A shallow protein surface poses a problem of solvation. Its nonpolar side chains lie spread out and are hard to cover, while any backbone groups buried along the way need new hydrogen bonds to replace those made with water. The target here, a bacterial AraC-type arabinose-binding/dimerisation domain-containing protein, presented such a site, built largely of β-strands and bordered by polar and charged residues.

Target sequence: MPTTLFIDTTKLPREKTPGGGERTEILNDALAGAKNVVGTLRWLESGERFAAASSNRHQLLYLMEGEGSITLEGKTHGVTQGMGLYLGPSESATIEAAPGATLKIFHLVVPQIPKFSGAE

The starting design was a 72-residue minibinder: GRIIFSMDPLPKNFSKMTEEEFVEEIKKFFEELAEQDKGDSGKEFLKALSKEDITLTGRVLYQLYKEELKRR

The two are predicted to dock like this:
């Protein structure tokens, strides 16, 4: 029953992101039956930046296409398709598309698992 | 946080991969994330993800790469 839904990303609404780029939510309960995670597709055009802000959630940013840089802990790293960035709940980073390129990112957000001494 | 080398950009044989094969590569990526983590954050990340979450993530990514190949 819970088989893969066919998702046509060209028909999903794209929203402008403050600071630059566009995004659309492609993995969630409504589209794919994902009850625990939210996945967002993001596009950055030449020189545009996305700030993955500190939050109380886990974040994974997976570079699907293109080239750019990630500034993490005060250091800037060149990154390309196939690489990823993991951020824990209190961490942040900035991602920037290379000049003349589009950077396509899958941004996975996983809700906080409460740190319970008794929940284990 | 850290930057992860998971695999080569767009698996060289992606065009010949089935969805199931690609999902297994994504599962390995998440598992490598957890094993390479210097703290507990990667393991907490994996505890937050069910097998279904990983499978659905891989299927969506597979579909996105298939769409990209059609545009080339």
């Amino acid at each position: 029953m819970p088989t893969t839904l066919f998702i046509d990303t060209t028909k999903l609404p794209r929203e402008k992101t403050p600071g630059g780029g566009e995004r659309t939510e492609i993995l969630n309960d409504a589209l794919a039956g994902a009850k625990n995670v939210v996945g967002t597709l993001r596009w950055l055009e030449s020189g545009e930046r996305f700030a993955a802000a500190s939050s109380n959630r886990h974040q994974l940013l997976y570079l699907m296409e293109g080239e750019g840089s990630i500034t993490l802990e005060g250091k800037t790293h060149g990154v390309t398709q196939g690489m990823g960035l993991y951020l824990g709940p209190s961490e942040s980073a900035t991602i920037e598309a290379a000049p003349g390129a589009t950077l396509k990112i899958f941004h996975l957000v996983v809700p906080q698992i409460p740190k319970f001494s008794g929940a284990e | 946080g850290r930057i992860i080398f998971s695999m080569d950009p767009l698996p060289k044989n992606f065009s010949k991969m089935t969805e199931e094969e690609f999902v297994e590569e994504i599962k390995k990526f998440f598992e490598e994330l957890a094993e390479q983590d210097k703290g507990d954050s990667g393991k907490e990340f994996l505890k937050a993800l069910s097998k279904e979450d990983i499978t659905l993530t891989g299927r969506v990514l597979y579909q996105l790469y298939k769409e990209e190949l059609k545009r080339r």

Nothing was measured in the laboratory, and all structures and binding effects were predicted by computation. In each round a script made replacements in the running best, initially the starting design. Replacements always refer to the binder.

Round 1 tested E19T/Q63I. Given this pair, the model expected essentially unaltered binding. Binder position 19, in helix 2, made no lasting contact in either form. Q63, in helix 4, had rested against target F6 and hydrogen-bonded to the backbone of target I7. Isoleucine could not make that bond and lay against target L5 instead, perhaps an even trade. The starting design was retained.

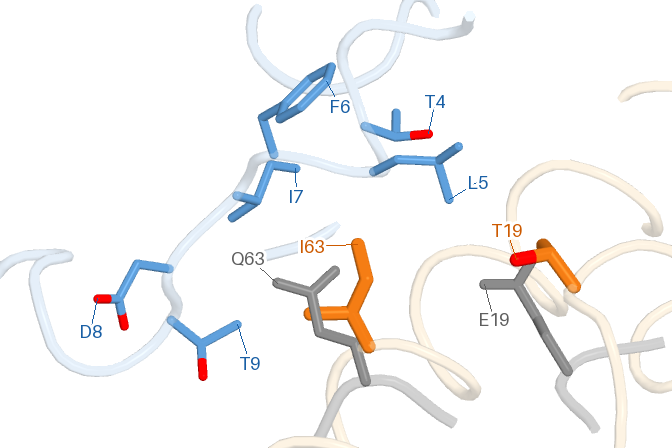
Q63I and E19T are shown with target L5, F6 and I7, with old side chains in gray, new ones in orange and target residues in blue. The close-ups each come from a single predicted structure, whose polar contacts are dashed; the text counts only contacts that most of the models share.

In the S41A/F45I/E67S variant of round 2, predicted recognition of the target was about equal to that of the running best. In binder helix 3, A41 still touched target Y86 but lacked the earlier backbone hydrogen bond, and I45 covered target H58, Y86 and V110 as phenylalanine had. S67 gave up the glutamate's bonds to target T9, which suggested that they were dispensable. Nothing was carried forward.

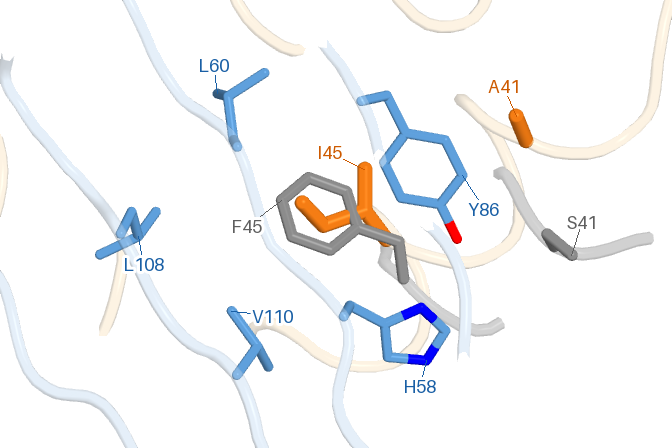
F45I and S41A are shown with target H58, Y86 and V110.

In round 3, the L10E/F45N/Q63M replacements greatly reduced predicted affinity. No reliable bound arrangement emerged, so the new contacts were unknown. Binder L10 had made no steady contact, and position 63 had already tolerated a nonpolar residue. Suspicion therefore fell on N45, a polar amide where a ring had covered target Y86 and V110, although a charge at position 10 might also have disturbed the fold. The variant was discarded.

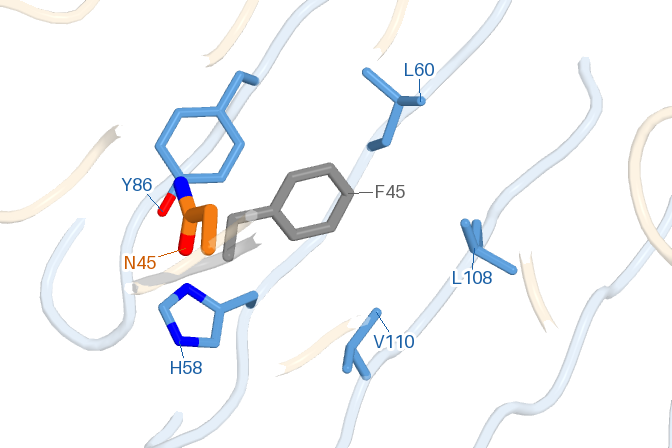
F45N is shown with target H58, Y86 and V110, with the variant superposed on the earlier design's pose.

With M7A/R59A in place in round 4, the modelled target was engaged about as well as by the running best. Binder M7, in a loop, had only grazed target G82, and R59, in helix 4, had only grazed target T3. Neither alanine kept a contact, but there had apparently been little to lose. The starting design remained.

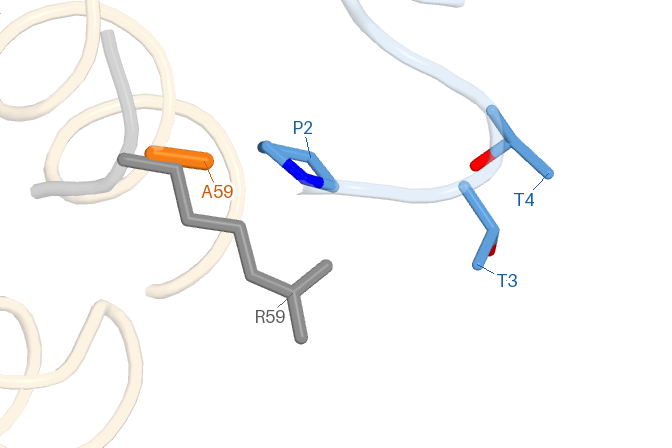
R59A is shown with target P2, T3 and T4.

The I3V/F45M variant of round 5 was predicted to bind more strongly than the running best. Flexible, nonpolar M45 preserved the contacts with target H58, Y86 and V110. The larger structural change was in the binder's N-terminal strand. I3 had lain against target I70, L72 and H77, whereas V3 lay against target Y86 and took over the backbone pairing previously made by binder R2. That arginine now formed a salt bridge with target E73, while binder I4 lost its pairing with target G84. The strand appeared to have slipped by one residue into a different register. Neither replacement had been tested alone, and both were carried forward.

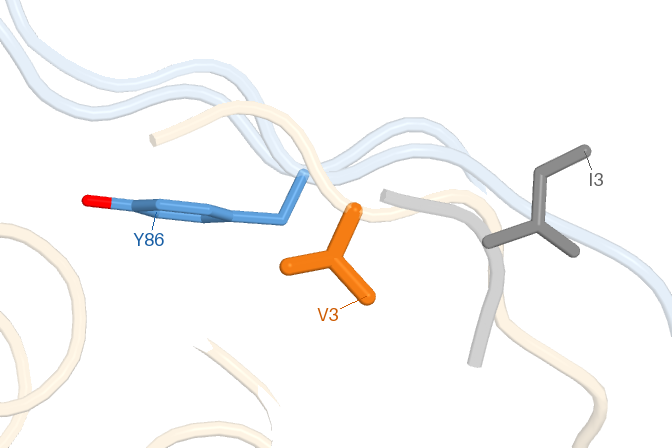
I3V is shown with target Y86, with the earlier binder superposed on the variant's pose.

Round 6 indicated that if G1S/R59K were made, predicted binding would probably be little changed. Binder G1 had made a backbone hydrogen bond to target E91, and R59 had by now reached the backbone of target T3. Serine and lysine made only glancing contacts. Such peripheral hydrogen bonds compete with water, which may explain why they were not missed. Neither replacement was kept.

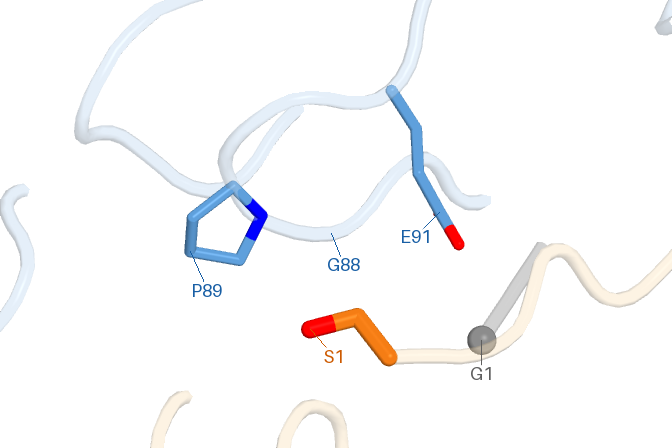
G1S is shown with target G88, P89 and E91.

Given S41T/M45N in round 7, the model expected greatly diminished binding. It could not place the binder with confidence. Binder S41 had hydrogen-bonded to target Y86, and M45 had covered the same ring. As in round 3, asparagine at position 45 accompanied a collapse, suggesting that this patch needed a nonpolar partner, though the added methyl group of T41 could have contributed. The variant was rejected.

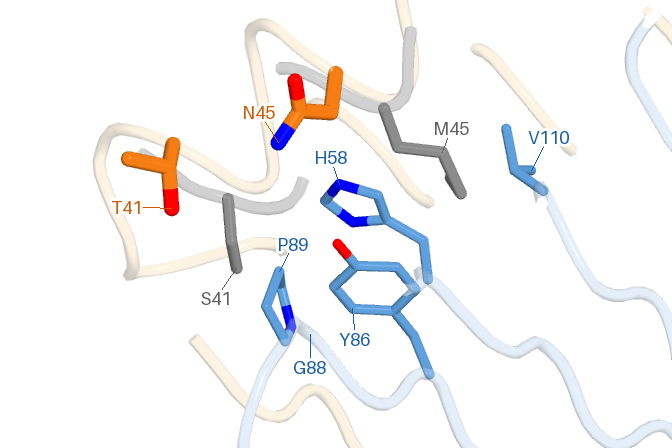
M45N and S41T are shown with target H58, Y86 and V110.

In the V3I/M7L variant of round 8, computed recognition was poorer than in the running best. The strand returned to its original register: I3 faced target I70 and H77, and binder R2 paired with target Y86 at the expense of its contacts with target E73 and E91. In the shifted register, binder M7 had engaged target Y62 and paired with target G82, but L7 scarcely reached either. Together with round 5, this suggested that position 3 helped set the register. V3 and M7 stayed.

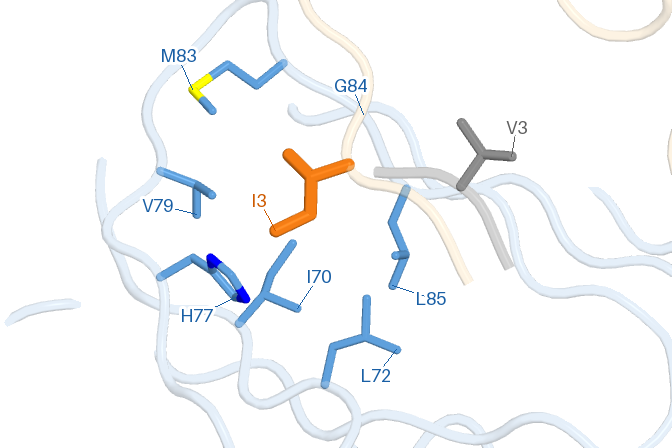
V3I is shown with target I70, L72 and H77, with the earlier binder superposed on the variant's pose.

In round 9, the I4F/T57I replacements enhanced predicted affinity. On the binder strand, I4 had touched target L72 and H77, and the larger phenyl ring reached target I70 and L85 as well. In helix 4, position 57 exchanged a contact with target F106 for contacts with target L27 and L108, shedding a hydroxyl group in nonpolar surroundings. Either change could have buried more hydrophobic surface, and both entered the running best.

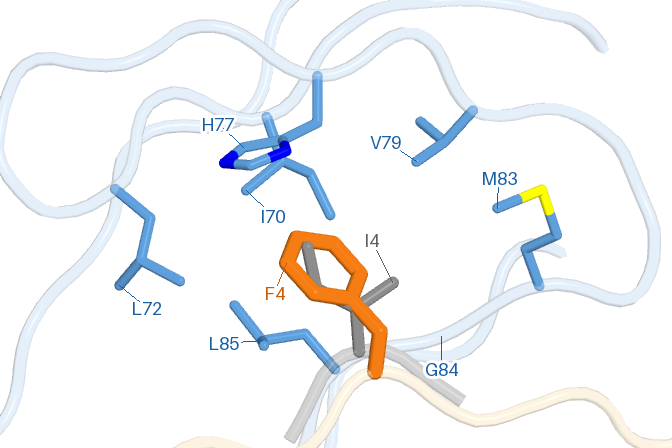
I4F is shown with target I70, L72, H77 and L85.

With F4M/F29V in place in round 10, the target was predicted to be engaged worse than by the running best. M4 held target L72 and H77 but lost I70 and L85. In binder helix 2, F29 had brushed target L60, which valine no longer did. Thinner coverage was a plausible cause, as was looser packing within the binder after removal of the ring at 29. Both phenylalanines were retained.

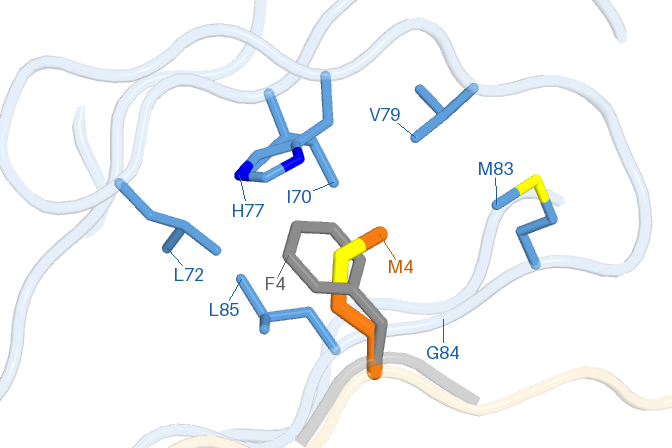
F4M is shown with target I70, L72, H77 and L85.

The R2P/G42A/Y65F variant of round 11 was expected to show stronger binding than the running best. P2 stayed against target L72 and E91 but surrendered the arginine's salt bridges to target E73 and E91. In helix 3, G42 had hardly met target Y86, whereas A42 rested on it and made a backbone hydrogen bond. In helix 4, F65 traded a hydrogen bond to target Y62 for packing against it, while keeping target M64. Proline and alanine both restrict backbone motion and may have lowered the entropic cost of binding. The contributions could not be separated, and all three were adopted.

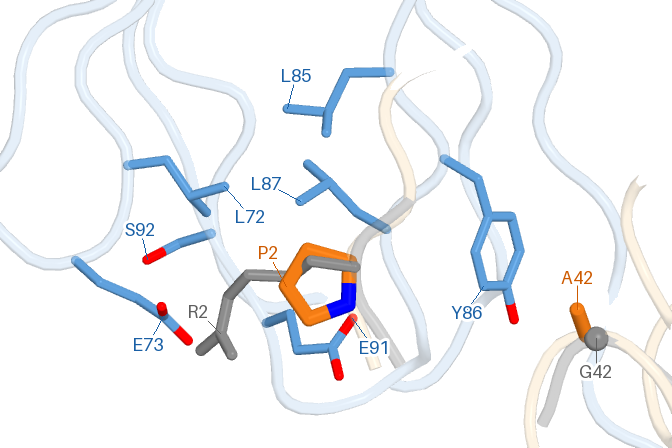
R2P and G42A are shown with target L72, E73, Y86 and E91.

Round 12 predicted that if F4M/F5M/F30Y were made, binding would be compromised. Binder F5 had spread across target L60, Y62, G84 and L85, but M5 retained only the backbone pairing with G84. M4 exchanged target L72 for M83. In helix 2, Y30 gained a hydrogen bond to target Y62 and lost contact with target L108. The new bond apparently did not repay the lost packing, and the running best stood.

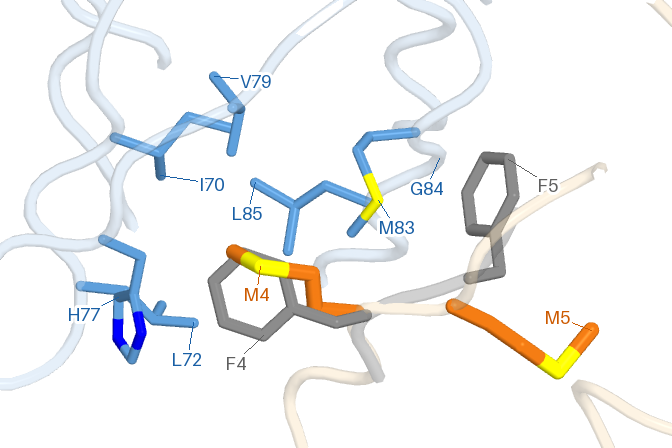
F4M and F5M are shown with target I70, H77, M83, G84 and L85.

Given S41I/M45I in round 13, the model expected severely diminished binding. Binder S41 had made hydrogen bonds to target H58 and Y86, whereas I41 merely touched Y86. Neighboring A42 also lost its bond to that tyrosine, and I45 contacted target L60 in place of V110. Because isoleucine at 45 had been tolerated alongside A41 in round 2, a bulky, β-branched residue at 41 seemed the likelier cause. The pair was dropped.

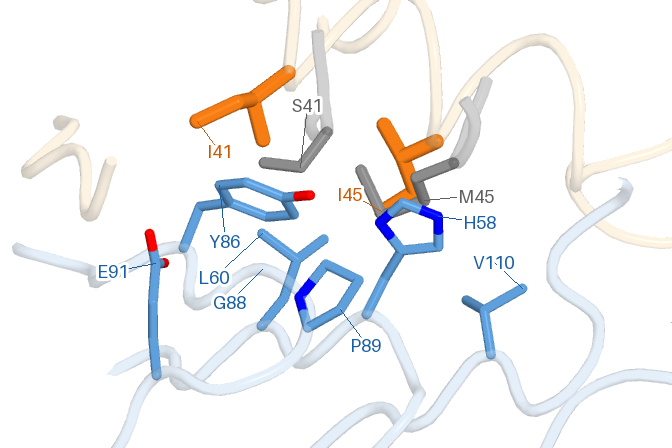
M45I and S41I are shown with target H58, L60, Y86 and V110.

In the F14V/V60L variant of round 14, predicted recognition was improved over the running best. Binder position 14, in helix 1, had no persistent target contact before or after. In helix 4, V60 had touched target I26 and L27, and the longer leucine extended to target L5 and F106 too. Fuller coverage of this nonpolar patch was the simplest explanation, although an indirect effect of V14 was not excluded. Both were carried forward.

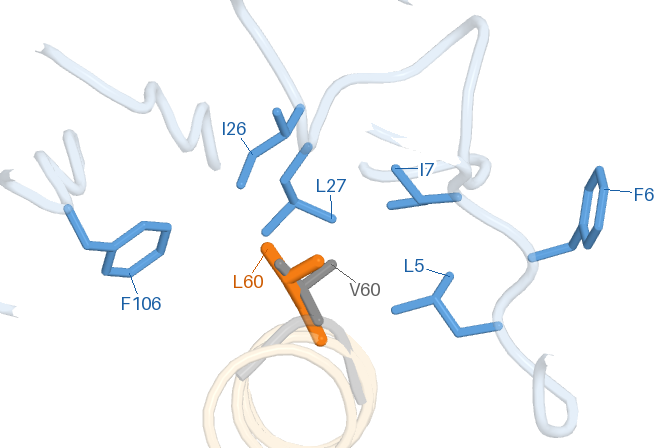
V60L is shown with target L5, I26, L27 and F106.

In round 15, the F4I/R71L replacements were roughly neutral with respect to predicted affinity. I4 kept only target H77 from the patch that phenylalanine had covered. L71, near the end of helix 4, lost a salt bridge to target E65 but also removed a positive charge near target K104. The contacts did not readily explain the tie, which cautioned against crediting F4 alone for round 9. The running best was unchanged.

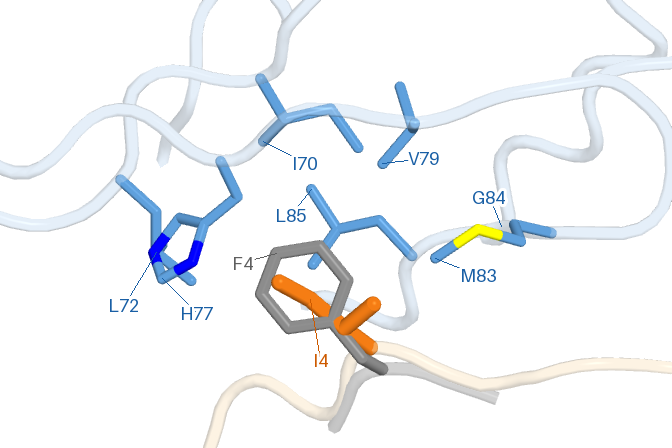
F4I is shown with target I70, L72, H77 and L85.

With P2R/F5Y/R59T in place in round 16, the modelled target was engaged worse than by the running best. R2 recovered its salt bridges to target E73 and E91, Y5 kept the ring's packing and added a hydrogen bond to the backbone of target L61, and T59 touched target L5 as arginine had. Elsewhere, binder L64 lost target M64. The contacts alone hardly accounted for the decline, though desolvating the tyrosine hydroxyl or losing the rigid proline may have been costly. The variant was set aside.

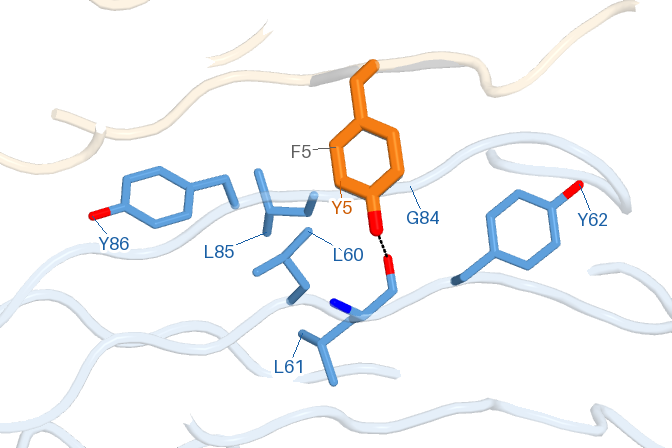
F5Y is shown with target L60, L61, G84, L85 and Y86.

The overall best was therefore the design from round 14, which carried R2P/I3V/I4F/F14V/G42A/F45M/T57I/V60L/Y65F. It was predicted to bind far better than the starting design, and its interface was modelled with confidence.

Final sequence: GPVFFSMDPLPKNVSKMTEEEFVEEIKKFFEELAEQDKGDSAKEMLKALSKEDITLIGRLLYQLFKEELKRR

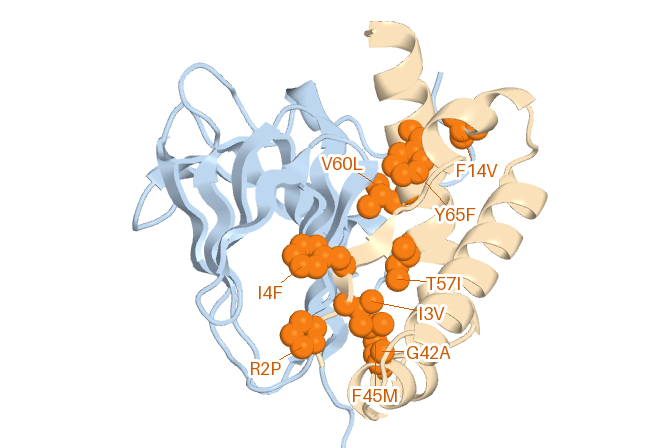
The final complex is shown with the target in pale blue, the binder in pale orange and the side chains that differ from the start as orange spheres.

For this target, the predictions favored a binder strand paired with the backbone of target Y86 and G84 through binder V3 and F5, with P2 ahead of it. Isoleucine at 3 went with the less favorable register. Phenylalanine at 4 covered target I70, L72, H77 and L85, though isoleucine was tolerated in one combination. Variants with methionine at 4 or 5, or with tyrosine at 5 or 30, fared worse.

Around target Y86, the predictions favored small residues at binder positions 41 and 42, serine and alanine in the best design, and a nonpolar side chain such as methionine at 45. Every large loss involved asparagine at 45 or a β-branched residue at 41, making these the clearest choices to avoid. Along helix 4, the favored design placed nonpolar I57, L60 and F65 over the surface running from target V37 and L108 through I26 and F106 to Y62 and M64. Peripheral polar contacts at binder positions 1, 59, 63, 67 and 71 could be given up with little predicted cost, so shape and nonpolar coverage appeared to count for more than additional salt bridges.